# Side-chain changes in a nanobody against an Enterococcus YxeA family protein

The target was a YxeA family protein from Enterococcus: MKKIIFTALPFLLASGGIFYWYHDNYGTNDYYTKINQAGTRTYIGEGAGHKVYKYRYKLASFNACGEELDIDFNSRKDHPMKKDAYLIVHVNHKKGVMGWEEIAKSQLPKKAENHLN

The starting nanobody was: QVQLVESGGGSVQAGGSLRLSCAASGSLSSFNLVGWFRQAPGKEREGVAALRTADGDPYYANSVKGRFTVSLDNAKNTVYLQMNSLKPEDTALYYCAATEVDILRTLVRGFYDYWGQGTQVTVSA

Predicted complex (target, then binder):
């Protein structure tokens, strides 16, 4: 029983180290923003003999603590994002913006909402 | 690996000025953002000023706007912090920091991966 405890501890420590590494490299923190701009229609590249465009947005975003992070991202398609929409943005501290989804105003943390209005 | 070394700290009376320098062992243009943080005794490290290396676009904490200026000299591979109208509450250990993350502006310390050792600034009343 004592030997089982001594052999299990190194595996628990290694598992913790692997979890930390994964979270540090792929984990995200949430930031909140508002589509308060028209966006800039931006040339992205060529596809199937046609130019591809998306709308580029440079927006202030705020976490639940009210800390600012200014982001630069493109719309998913060649049309502007919905005016005055609120987004939750998933940001990794090494990789930047990983993704985003539209949310209701009621889902904003209070400190982020205070900055966005 | 790039090393950041601060200099120019010291003691000054309130209302005075200091200029901090941060020299890098590698090209500062390889980073996206470079800037300054500070930590007063008993407080958390906070962002002071930063700029984008590509265009020199600066960003400041509200507590230092109008008093501090961050700038980059690409030829000397050095980032500066000009601190004017210094107050006792500006007393802190000042750190140079840099990041490669693709973000327009941030003073959130968790986004900065490269740090200097710090230089002390003391402002007496």
């Amino acid at each position: 029983m004592k030997k089982i405890i001594f052999t299990a501890l190194p595996f628990l420590l290694a598992s913790g180290g692997i979890f930390y590494w994964y979270h540090d490299n792929y984990g995200t923190n949430d930031y909140y923003t508002k589509i308060n701009q028209a966006g800039t229609r931006t040339y992205i590249g060529e596809g199937a003999g046609h130019k591809v465009y998306k709308y580029r947005y440079k927006l202030a975003s705020f976490n639940a603590c009210g800390e600012e992070l200014d982001i630069d991202f493109n719309s998913r398609k060649d049309h502007p994002m919905k005016k005055d929409a609120y987004l939750i943005v998933h940001v990794n501290h090494k990789k930047g913006v990983m993704g985003w989804e539209e949310i209701a105003k009621s889902q904003l943390p209070k400190k982020a909402e205070n900055h966005l209005n | 690996q790039v090393q950041l070394v601060e200099s120019g700290g010291g003691s000054v009376q309130a209302g005075g000025s200091l200029r901090l320098s941060c020299a890098a062992s590698g090209s500062l243009s390889s980073f996206n953002l470079v800037g300054w943080f500070r930590q007063a005794p008993g407080k958390e490290r906070e962002g002071v000023a930063a700029l984008r290396t590509a265009d020199g676009d600066p960003y400041y904490a509200n507590s230092v706007k109008g008093r501090f200026t961050v700038s980059l000299d690409n030829a000397k591979n050095t980032v500066y912090l000009q601190m004017n109208s210094l107050k006792p509450e500006d007393t802190a250990l000042y750190y140079c920091a840099a990041t490669e993350v693709d973000i327009l502006r941030t003073l959130v310390r968790g986004f900065y991966d490269y740090w200097g050792q710090g230089t002390q600034v003391t402002v007496s009343a």

All structures and effects described here are predictions, and none rests on a binding measurement.

## The later part of CDR3

Round 1 made the swaps F111H/D113R in the nanobody's CDR3 loop (numbered sequentially along the chain), and the pair was predicted to diminish binding greatly. Phe111 had rested against the target's Tyr31, Leu69, Val91 and His93, while Asp113 only grazed His93. The variant could not be placed reliably on the target. A smaller, more polar histidine probably suited this largely hydrophobic patch poorly, although the charge reversal at 113 may also have mattered. The starting design remained the incumbent, the best design so far.

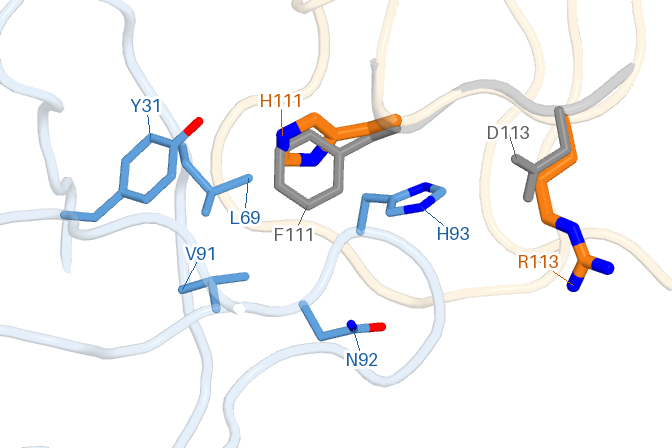
F111H/D113R overlaid on the earlier pose, with old side chains in gray, new ones in orange, and target residues Tyr31, Leu69, Val91, Asn92 and His93 in blue. Only one of the repeated predictions is pictured each time, with dashes for its possible hydrogen bonds; the text follows the consensus of the predictions, so the two can differ.

In round 2, V108L was predicted to be strongly deleterious. The binder's Val108 had leaned on target Glu67, and with leucine no dependable complex emerged. The loop, as it then stood, may have been unable to accommodate the longer side chain. Valine stayed.

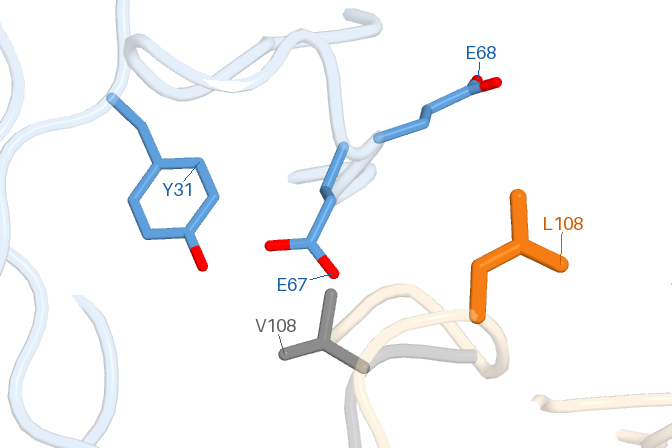
V108L overlaid on the earlier pose, beside target Tyr31, Glu67 and Glu68.

## The margins of the interface in CDR3 and CDR2

Round 3 tried D102Q in CDR3, which was predicted to boost binding. Neither aspartate nor glutamine kept up a contact with the target, so the contacts did not explain the gain. One possibility is that shedding a negative charge helped the loop approach the target's acidic Glu67, Glu68 and Asp70. Gln102 was carried forward.

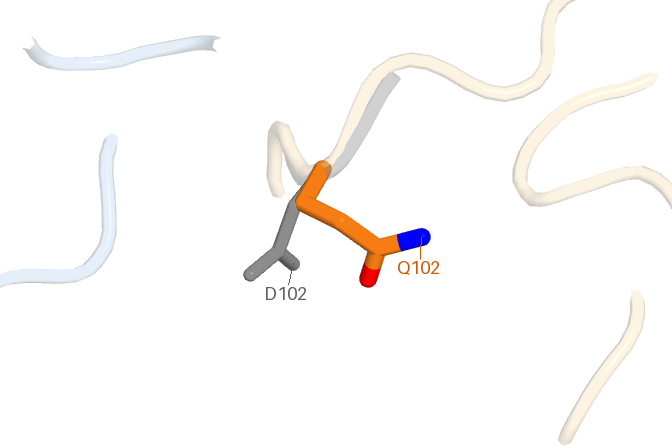
D102Q, with no target residue near enough to be drawn.

The swaps of round 4, Y59H/E100S, were together predicted to be beneficial. In CDR2, Tyr59 had formed a hydrogen bond to target Glu68, whereas His59 made no lasting contact. Position 100 in CDR3 had none before or after. The hydrogen bond was evidently dispensable here, and removing another acidic side chain may have helped, but neither swap was tested alone. Both entered the incumbent.

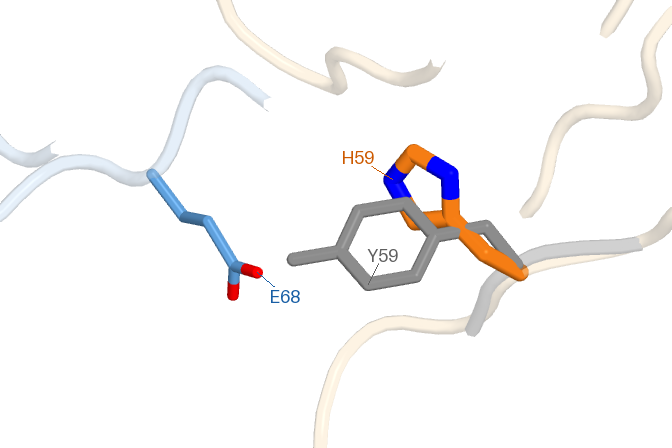
Y59H beside target Glu68.

## CDR3 along the target strand

Round 5 applied V108L to this updated incumbent, and predicted binding diminished sharply. Valine had still been lying against target Glu67, and the leucine variant had no trustworthy placement. The changes at binder positions 59, 100 and 102 had therefore not made leucine acceptable, and it was dropped.

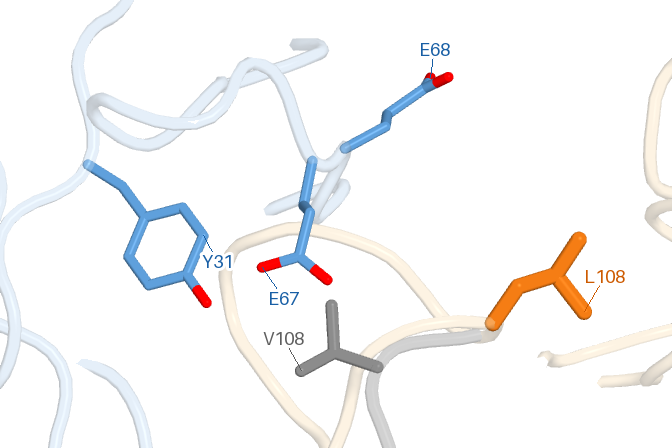
V108L superimposed on the incumbent's pose, with target Tyr31, Glu67 and Glu68.

For R105K/F111G in round 6, the prediction was severely deleterious. Arg105 had engaged target Asp70 through packing, a salt bridge and a hydrogen bond between backbones. Lysine retained the positive charge, but glycine removed the whole Phe111 ring from its hydrophobic patch and made the loop more flexible. No convincing complex resulted. Loss of the ring was a plausible cause, though it could not be separated from the lysine swap, and neither was kept.

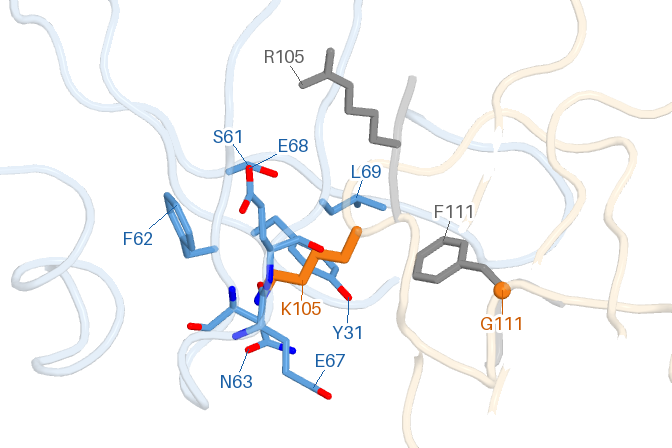
R105K/F111G overlaid on the earlier pose, with target Tyr31, Ser61, Phe62, Asn63, Glu67, Glu68 and Leu69.

Round 7 combined T106I/F111V and was predicted to diminish binding heavily. Thr106 and Phe111 had both pressed against target Leu69, and the variant's position on the target became uncertain. Both new side chains were hydrophobic, which suggested that this surface needed a particular shape as well as nonpolar character. The incumbent stood.

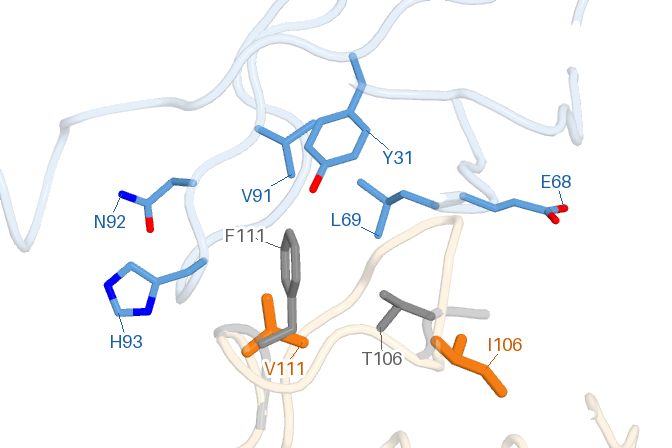
T106I/F111V overlaid on the earlier pose, with target Tyr31, Glu68, Leu69, Val91, Asn92 and His93.

L104V/T106A followed in round 8, with a strongly deleterious predicted effect. Leu104 had nestled among the target's Lys58, Asp70, Ile71 and Asp72, its backbone hydrogen-bonded to that of Asp70, while Thr106 met target Leu69. With both side chains shortened, no reliable binding mode remained. The loop may have lost packing that supported its backbone pairing with the strand. Both swaps were discarded.

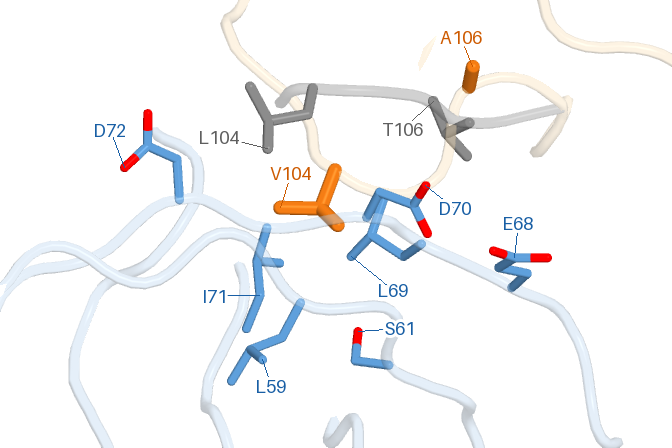
L104V/T106A overlaid on the earlier pose, with target Leu59, Ser61, Glu68, Leu69, Asp70, Ile71 and Asp72.

## CDR3 near the target's His93, Glu68 and Glu67

Round 9 introduced G110L/D113S, a pair predicted to boost binding. In the incumbent, Gly110 only brushed target His93, whereas Leu110 packed against it. Position 113 had no persistent contact as either aspartate or serine. The added nonpolar surface against the histidine ring offered one explanation and the loss of a negative charge another. Both swaps were carried forward.

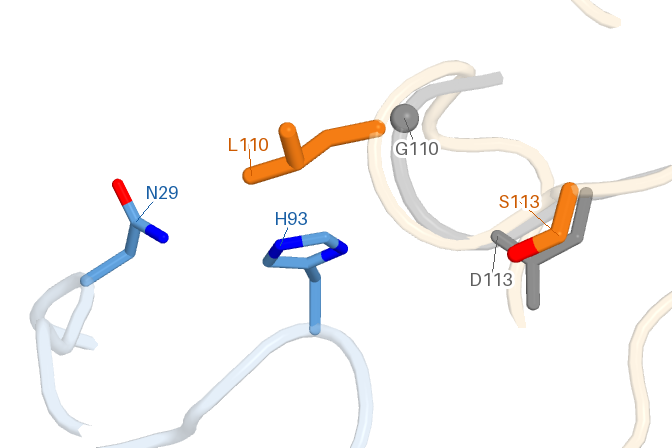
G110L/D113S with target Asn29 and His93.

In round 10, L107R was predicted to diminish binding drastically. Leu107 had made only glancing contact with target Glu68. Arginine might have been expected to form a salt bridge there, yet the variant could not be positioned with confidence. So slight a contact did not explain the loss, and perhaps leucine helped to shape the loop. It was retained.

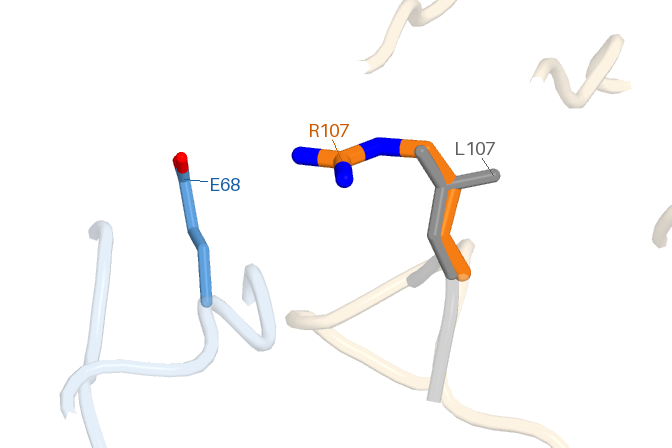
L107R overlaid on the earlier pose, beside target Glu68.

Round 11 applied V108L to the current incumbent, and the swap was predicted to be beneficial. Leu108 preserved valine's contact with target Glu67 and also reached target Tyr31, whose ring is a good partner for an aliphatic side chain. The background differed from that of round 5 only by G110L/D113S, so that pair may have settled the loop in a way that let leucine fit. Leu108 joined the incumbent, showing that a swap's predicted effect can reverse when its neighbours change.

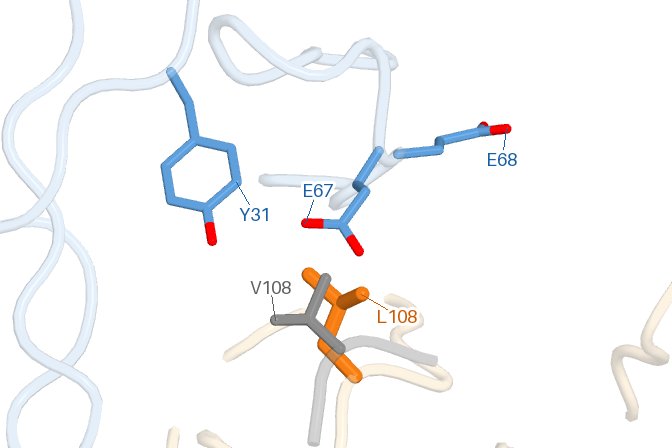
V108L with target Tyr31, Glu67 and Glu68.

## CDR3 from the target's Lys94 to Asp70

Round 12 made the swaps V101P/R105G, and predicted binding diminished steeply. Val101 had lain against target Lys94, and Arg105 had paired with target Asp70. The variant yielded no credible complex. Glycine could not form the salt bridge, and proline restricted the backbone, so either swap could have been responsible. The incumbent was unchanged.

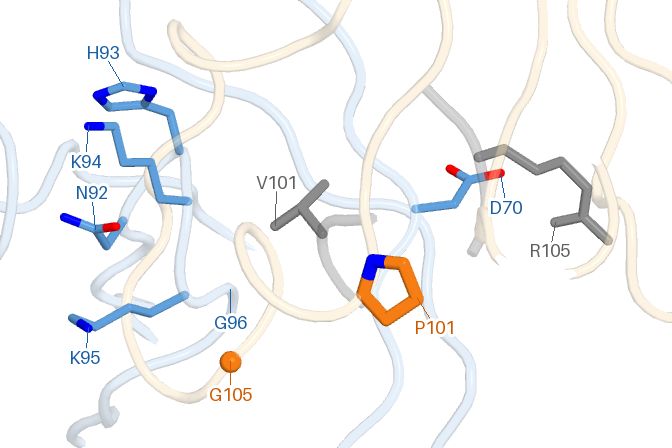
V101P/R105G overlaid on the earlier pose, with target Asp70, Asn92, His93, Lys94, Lys95 and Gly96.

F111L, alone in round 13, was predicted to be highly deleterious. Where phenylalanine had spanned the target's Tyr31, Leu69, Val91 and His93, leucine touched only His93, and the binder's Leu110 lost its own packing on that residue. This isolated position 111 and suggested that the broad aromatic ring both covered the patch and held the neighbouring part of the loop in place. Phe111 stayed.

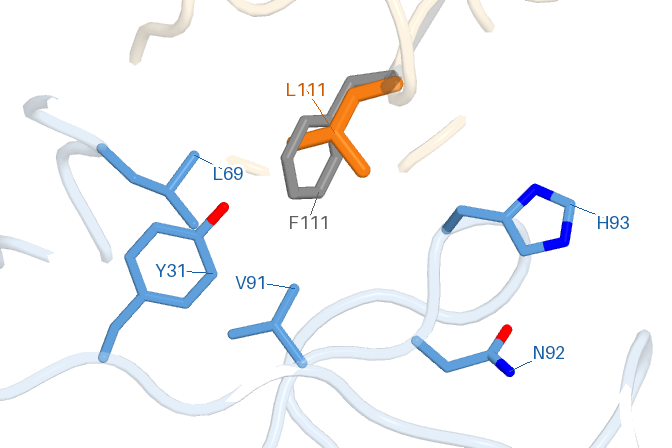
F111L with target Tyr31, Leu69, Val91, Asn92 and His93.

Round 14 tested T106V, which was predicted to diminish binding greatly. Thr106 had sat against target Leu69, and the valine variant had no dependable placement. Valine is nearly the same shape, with a methyl in place of the hydroxyl, so packing alone did not explain the result. The hydroxyl may have supported the loop's conformation, and threonine was kept.

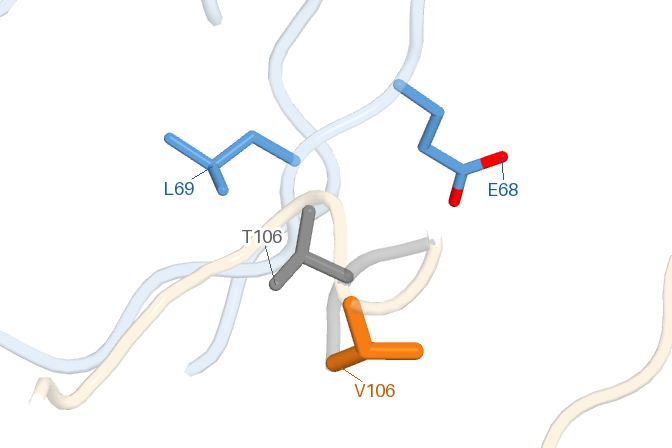
T106V overlaid on the earlier pose, with target Glu68 and Leu69.

In round 15, L104E had a severely deleterious predicted effect. Leucine's fit against the target's Lys58, Asp70, Ile71 and Asp72 gave way to an unreliable model of the complex. Glutamate probably sacrificed nonpolar packing while bringing a negative charge close to the aspartates, which the nearby lysine apparently could not offset. The swap was rejected.

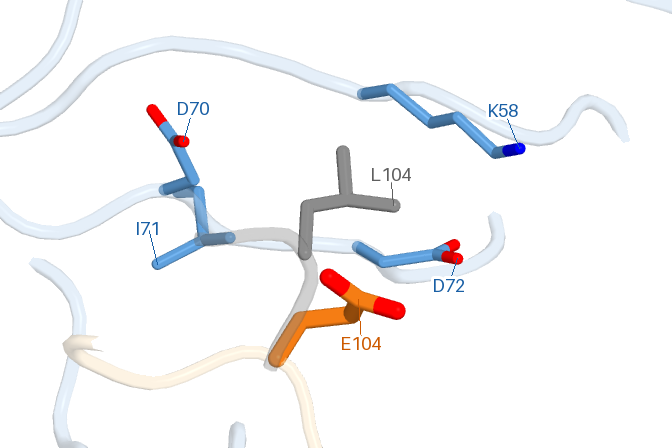
L104E overlaid on the earlier pose, with target Lys58, Asp70, Ile71 and Asp72.

## The interface as a whole

The best design carried Y59H/E100S/D102Q/V108L/G110L/D113S and was predicted to bind far better than the start, through a confidently modelled interface.

Its sequence was: QVQLVESGGGSVQAGGSLRLSCAASGSLSSFNLVGWFRQAPGKEREGVAALRTADGDPHYANSVKGRFTVSLDNAKNTVYLQMNSLKPEDTALYYCAATSVQILRTLLRLFYSYWGQGTQVTVSA

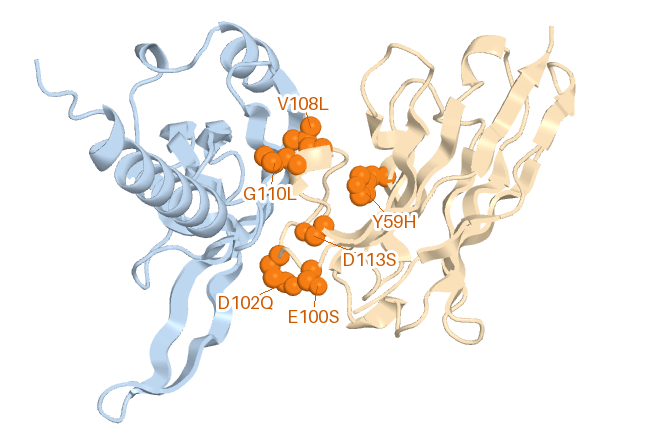
The final complex, with the target in pale blue, the binder in pale orange, and side chains that differ from the start as orange spheres.

The predictions favored an interface carried by CDR3. Along the target strand, they favored hydrophobic Leu104 and positively charged Arg105, both paired by backbone with target Asp70, and Thr106 with its hydroxyl intact. Aromatic Phe111 was preferred over the target's Tyr31, Leu69, Val91 and His93. Aliphatic side chains completed the surface: the binder's Val101, Ile103 and Leu110 met the target's Lys94, Leu69 and His93, respectively, and Leu108 was favored only once G110L/D113S was present.

Neutral polar residues in place of the binder's acids at 100, 102 and 113 accompanied predicted gains, although only D102Q was tested alone. The predictions argued against shrinking Phe111, placing an acid at 104 or arginine at 107, and exchanging Thr106 for a nonpolar residue, even one of the same shape.